Researcher: The target is a zinc finger Ogr/Delta-type domain-containing protein from Bacillota.

Target sequence: MRKNKKKGNNPSKMRCPYCGAPMILRSADGIYKDNSQHNTLYVCRNYPECDTYVRTRPGTAQPLGTPANRELRALRIQAHRCFDAIHQNGYMTKRDAYVWLAALLQAPQSQAHIGFLSEYSCRKVIDESTRMLQQYAQRAAIRSSKEALS

Starting minibinder: DEELSNMLMVMFLVLSPKERNLVFGYLFLVKESDDKELIEKTKEKALSKIDKAAKKFLKKLEESGNEEADMIASMYKKPLKEFKKALKEASQ

Backbone model:
Amino acid sequence: MRKNKKKGNNPSKMRCPYCGAPMILRSADGIYKDNSQHNTLYVCRNYPECDTYVRTRPGTAQPLGTPANRELRALRIQAHRCFDAIHQNGYMTKRDAYVWLAALLQAPQSQAHIGFLSEYSCRKVIDESTRMLQQYAQRAAIRSSKEALS
Amino acid sequence: DEELSNMLMVMFLVLSPKERNLVFGYLFLVKESDDKELIEKTKEKALSKIDKAAKKFLKKLEESGNEEADMIASMYKKPLKEFKKALKEASQ
């Protein structure tokens, strides 16, 4: 009954990719400012000096991504916000935006999850989303400026 | 370029479409108009709206109290400061 979670690559054996210490499953209390939702994390044993963690799926011990330090967590947040802005501003439908994301990452759509992205892939998403937003900003700037002068 | 990226972060991730259009209009006038009075009036309006938008954005994040909101707030403090500075300097 306990056997499946003790094999080599199970989450209870997960190691920090930055310092090599074990990742410890624990409550997010004391890490999240507000943990009223009772989140749990895999946290580097060397926390807080090594600030690496990853969230679990609510009610399970399944990690919802790969362990990330503060810098990578910030990149993932920024990548997600830049990408979301594409369909939130109506430049693409949400469906088309996810097809575009999958193509950009050279991955099947089912595997194109920002929570698993490396620093390199996050920067690629940020750069390409930003480039698209910039192209649309230039068009909007010309239109708005002509209206202001008319 | 870090300065351009910071401008786009504020334009598309903090400002509303109406606020974005006000900034676009100001920058167009700086580039294409010689009406200094209109430029200054539009500058004052844009900076005032940006100050209000920035305060509202940061306050809302601080009130939520979760780790994601705290990280977003910290990511945007410098870009917001640099954005205002760039708008002030655009007409000088």

All structures and binding effects discussed here are computed predictions, not experimental measurements.

What does Phe12Tyr do in the binder's first helix?

Modeller: Predicted affinity is lower. Phe12 rests against target Tyr91, Leu133 and Ala137, a largely hydrophobic patch. The variant has no reliable pose, so contacts cannot explain why one added hydroxyl matters here.

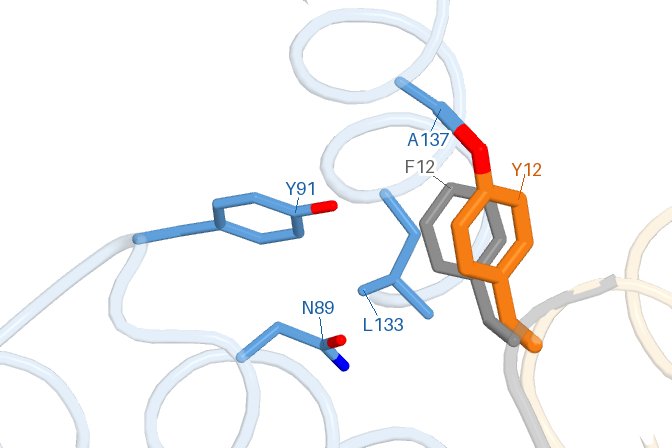
Phe12Tyr beside target Asn89, Tyr91, Leu133 and Ala137, with the old side chain gray, the new one orange and target residues blue. Each close-up shows one of several predicted models, with close polar atoms joined by dashes; some don't hold up in repeat predictions, and the text doesn't count them.

Researcher: What about Asp70Ser with Ser74Pro, in the fourth helix?

Modeller: That is a poorer predicted binder. Asp70 forms a salt bridge with target Lys33, while Ser74 only grazes target Arg70. No dependable pose emerges, but losing the charge or disrupting the helix with proline could be responsible.

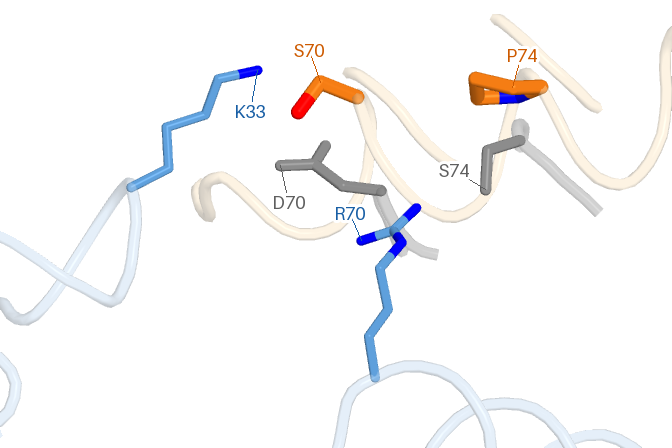
Asp70Ser and Ser74Pro laid onto the earlier pose, near target Lys33 and Arg70.

Researcher: And Met9Phe, in the first helix?

Modeller: It lowers predicted affinity. Met9 lies against target Gln78. A rigid ring may fit less easily than flexible methionine, though the variant's placement is too uncertain to tell.

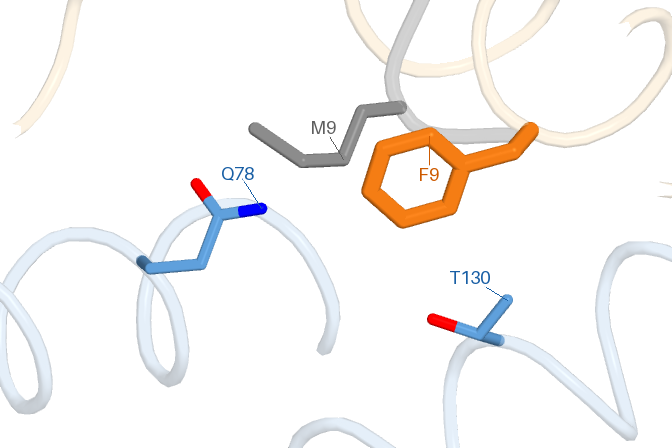
Met9Phe near target Gln78 and Thr130.

Researcher: How do Met71Tyr and Met75Ile fare in the fourth helix?

Modeller: Together they make a poorer predicted binder. Met71 covers target Arg70, Arg73, Ala74 and Ile77, and Met75 meets target Ile77 and Gln78. Both replacements change the shape facing that helix, but without a trustworthy pose neither can be singled out.

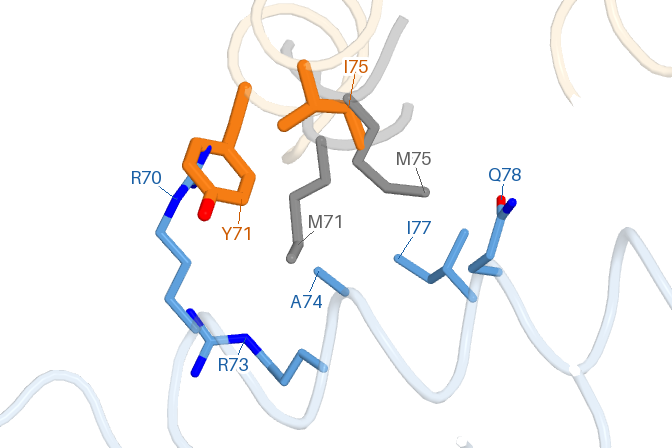
Met71Tyr and Met75Ile laid onto the earlier pose, by target Arg70, Arg73, Ala74, Ile77 and Gln78.

Researcher: What about Leu8Met with Leu13Ile, in the first helix?

Modeller: Predicted affinity is lower. Leu8 contacts target Thr130 and Gln134. Leu13 sits against target Arg81 and Cys82, with a backbone hydrogen bond to that arginine. The replacements stay hydrophobic, and the uncertain pose leaves the loss unexplained.

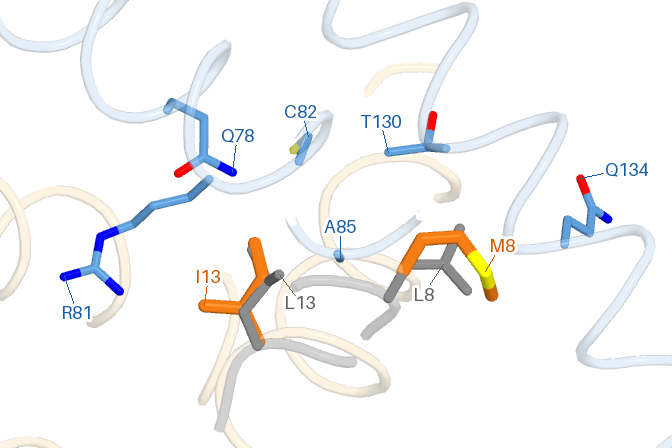
Leu8Met and Leu13Ile near target Arg81, Cys82, Thr130 and Gln134.

Researcher: And Leu8Thr with Leu13Asn?

Modeller: Predicted affinity is about the same, so the starting design remains the current lead. Thr8 keeps leucine's contacts and adds a hydrogen bond to target Gln134, which binder Leu4 now also touches. Asn13 keeps the backbone bond but loses the packing. The gains and losses may cancel.

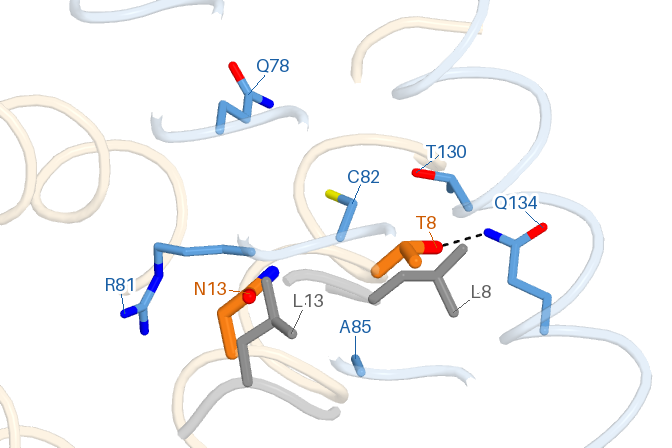
Leu8Thr and Leu13Asn near target Arg81, Cys82, Thr130 and Gln134.

Researcher: What of Leu8Ile with Glu67Asp, in the loop before the fourth helix?

Modeller: This is a much better predicted binder and becomes the current lead. Ile8 adds target Leu133 to leucine's contacts. Asp67 retains glutamate's hydrogen bond to target Tyr53 and salt bridge to target Arg73, and gains a backbone hydrogen bond to target Arg70. Binder Glu68 gains contacts with target Tyr53 and Ala74, and binder Leu4 with target Gln134. The shorter acid may draw the loop closer, but either replacement could contribute.

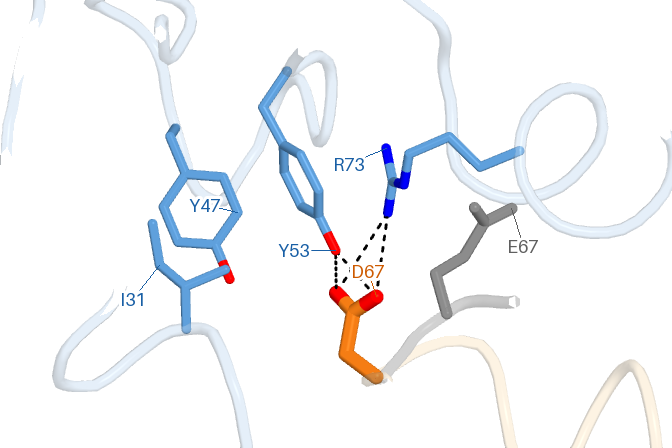
Glu67Asp near target Ile31, Tyr47, Tyr53 and Arg73, with the old binder laid onto the new pose.

Researcher: What about Glu62Gly in the third helix, with Glu68Asp and Asp70Glu in the fourth?

Modeller: Predicted affinity is much lower. Position 62 has no stable contact either way, though glycine may weaken its helix. Asp68 keeps the salt bridge to target Arg73 but loses the bond to target Tyr53 and the packing against target Arg73, Ala74 and Ile77. Glu70 loses aspartate's salt bridge to target Arg70, and binder Asp67 loses its backbone bond and its bridge to target Arg73. The acids keep their charge, so their reach probably matters.

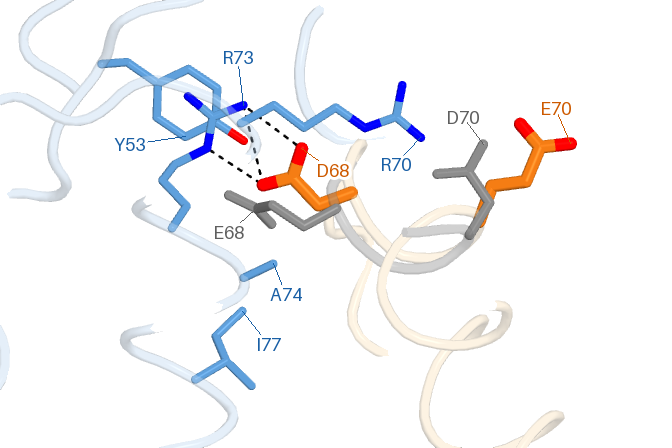
Glu68Asp and Asp70Glu by target Tyr53, Arg70, Arg73, Ala74 and Ile77.

Researcher: What does Ile8Leu do alone?

Modeller: It gives a poorer predicted binder. Leucine still meets target Thr130 and Gln134 but misses Leu133. Isoleucine's branching seems to suit this patch, which supports a share for Ile8 in the earlier gain.

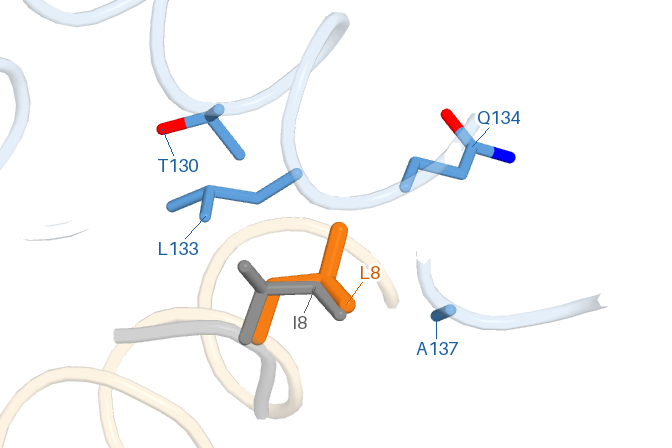
Ile8Leu beside target Thr130, Leu133, Gln134 and Ala137.

Researcher: And Phe28Val, in the second helix?

Modeller: Predicted affinity is higher, making this the current lead. Phe28 leans on target Ser145, whereas Val28 has no consistent contact in this variant. The contacts do not explain the gain, though a large ring may be awkward beside that small polar residue.

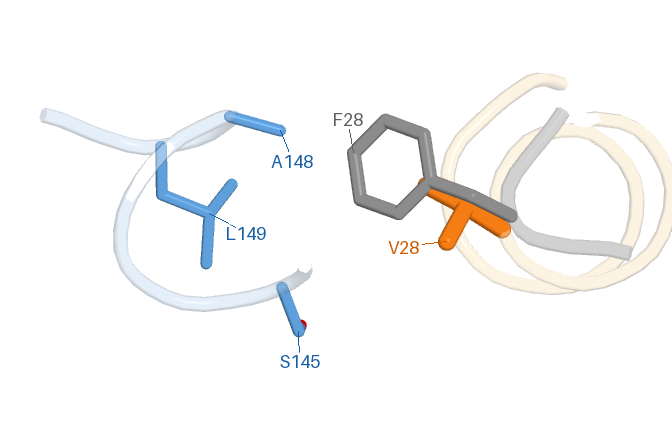
Phe28Val near target Ser145, Ala148 and Leu149.

Researcher: What about Phe12Tyr together with Asn66Met in the loop and Met71Ile?

Modeller: The combination is a better predicted binder, and all three carry into the current lead. Tyr12 keeps the ring's contacts with target Asn89, Tyr91, Leu133 and Ala137, and adds a hydrogen bond to target Tyr91. Met66 brushes target Ile77 and Arg81, where asparagine had no lasting contact. Ile71, like methionine in the previous lead, meets target Arg70, Glu71 and Ala74. This variant cannot apportion the credit.

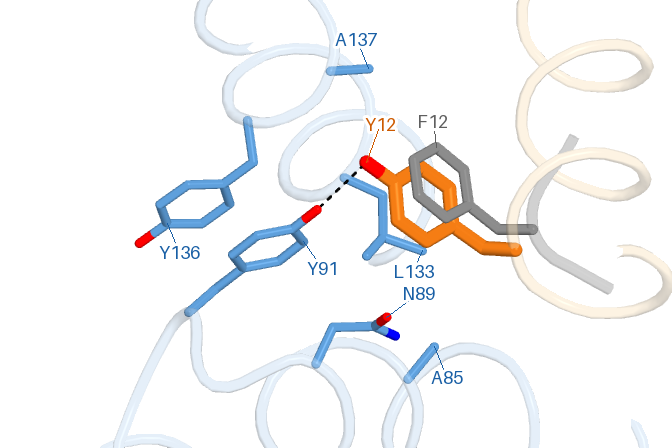
Phe12Tyr among target Asn89, Tyr91, Leu133 and Ala137.

Researcher: How does Leu4Asn fare, early in the first helix?

Modeller: Predicted affinity is essentially unchanged, and Leu4 stays. Both side chains lie against target Gln134, so this contact apparently does not require a hydrophobic residue.

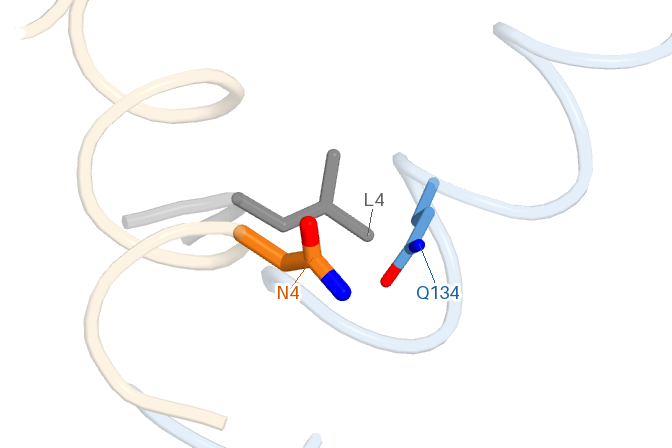
Leu4Asn beside target Gln134.

Researcher: And Glu32Asn, in the second helix?

Modeller: It is a comparable predicted binder, and Glu32 stays. Either residue only skims target Leu149. Binder Phe24 loses its packing against target Ala137, Ala140 and Ala141, yet with no evident cost.

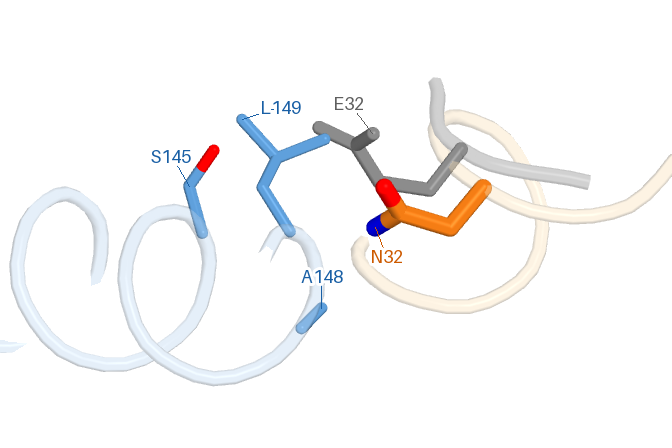
Glu32Asn near target Ser145, Ala148 and Leu149.

Researcher: What about Tyr12Ala with Glu68Gln?

Modeller: That is a much poorer predicted binder, with no reliable pose. Alanine removes the ring that covers the patch around target Tyr91, and glutamine removes the charge that pairs with target Arg73. Either loss could matter.

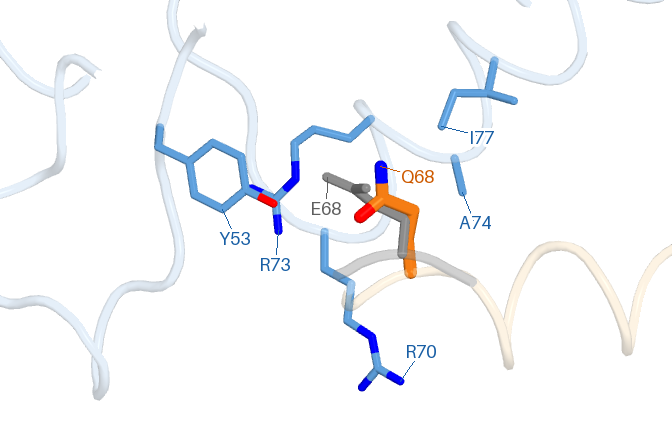
Glu68Gln by target Tyr53, Arg70, Arg73, Ala74 and Ile77.

Researcher: And Tyr12Phe with Glu68Tyr and, in the second helix, Arg20Leu?

Modeller: Predicted affinity is far lower. Phe12 keeps its packing but loses the hydrogen bond to target Tyr91, and Leu20 loses arginine's bond to target Asn89. Tyr68 preserves the packing but neither the bond to target Tyr53 nor the bridge to target Arg73. Binder Asp67 also loses a salt bridge to target Arg70. New contacts from binder Leu13, Phe57 and Tyr76 to target Arg81 apparently do not compensate.

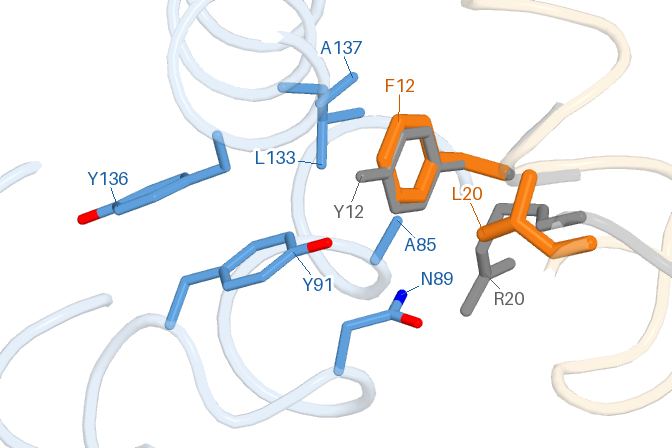
Tyr12Phe and Arg20Leu near target Asn89, Tyr91, Leu133 and Ala137.

Researcher: What does Tyr12Phe do alone?

Modeller: Predicted affinity is about the same, and Tyr12 stays. The packing survives while the hydrogen bond to target Tyr91 goes, so the hydroxyl seems dispensable. That points to Arg20Leu, Glu68Tyr or both for the preceding loss, and to Asn66Met, Met71Ile or both for the earlier gain.

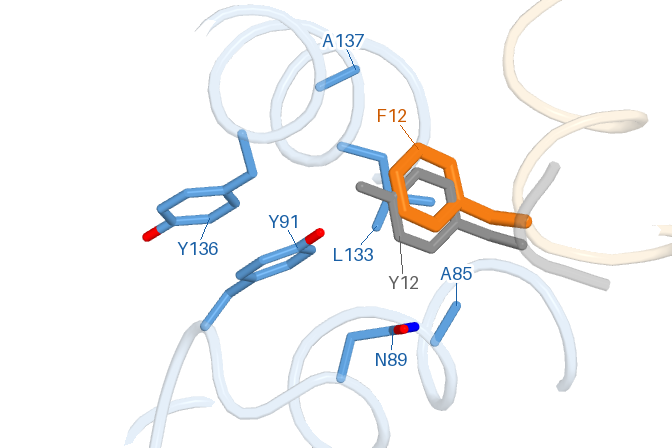
Tyr12Phe among target Asn89, Tyr91, Leu133 and Ala137.

Researcher: Which design comes out best overall?

Modeller: The current lead, a much better predicted binder than the start, with a confidently modelled interface. It carries Leu8Ile, Phe12Tyr, Phe28Val, Asn66Met, Glu67Asp and Met71Ile.

Final sequence: DEELSNMIMVMYLVLSPKERNLVFGYLVLVKESDDKELIEKTKEKALSKIDKAAKKFLKKLEESGMDEADIIASMYKKPLKEFKKALKEASQ

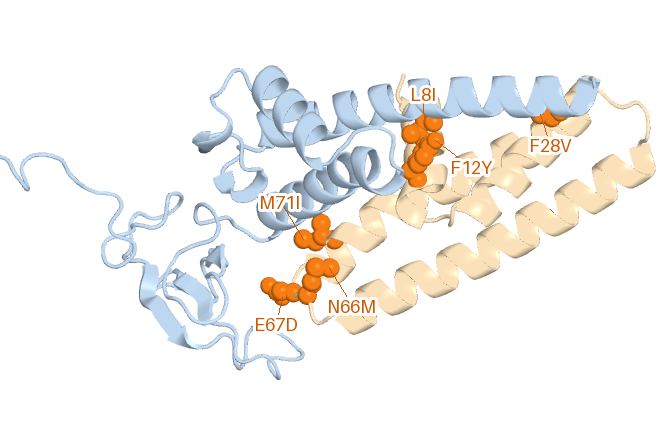
The final complex, with the target pale blue, the binder pale orange and side chains that differ from the start as orange spheres.

Researcher: What does this target want from a binder?

Modeller: The predictions favor isoleucine at binder position 8 and an aromatic ring at 12, covering the patch around target Leu133, with Arg20 reaching target Asn89. They also favor Asp67, Glu68 and Asp70 facing target Tyr53, Arg70 and Arg73. Hydrophobic binder residues 71, 72 and 75 line the target helix around Ala74. Valine is preferred to phenylalanine at binder position 28, while 4 and 32 tolerate asparagine.

Phenylalanine at binder position 9 and a return to leucine at 8 are disfavored. Removing the ring at 12, shortening or neutralizing Glu68, and putting proline in the fourth helix also look best avoided, although that evidence comes only from combined replacements.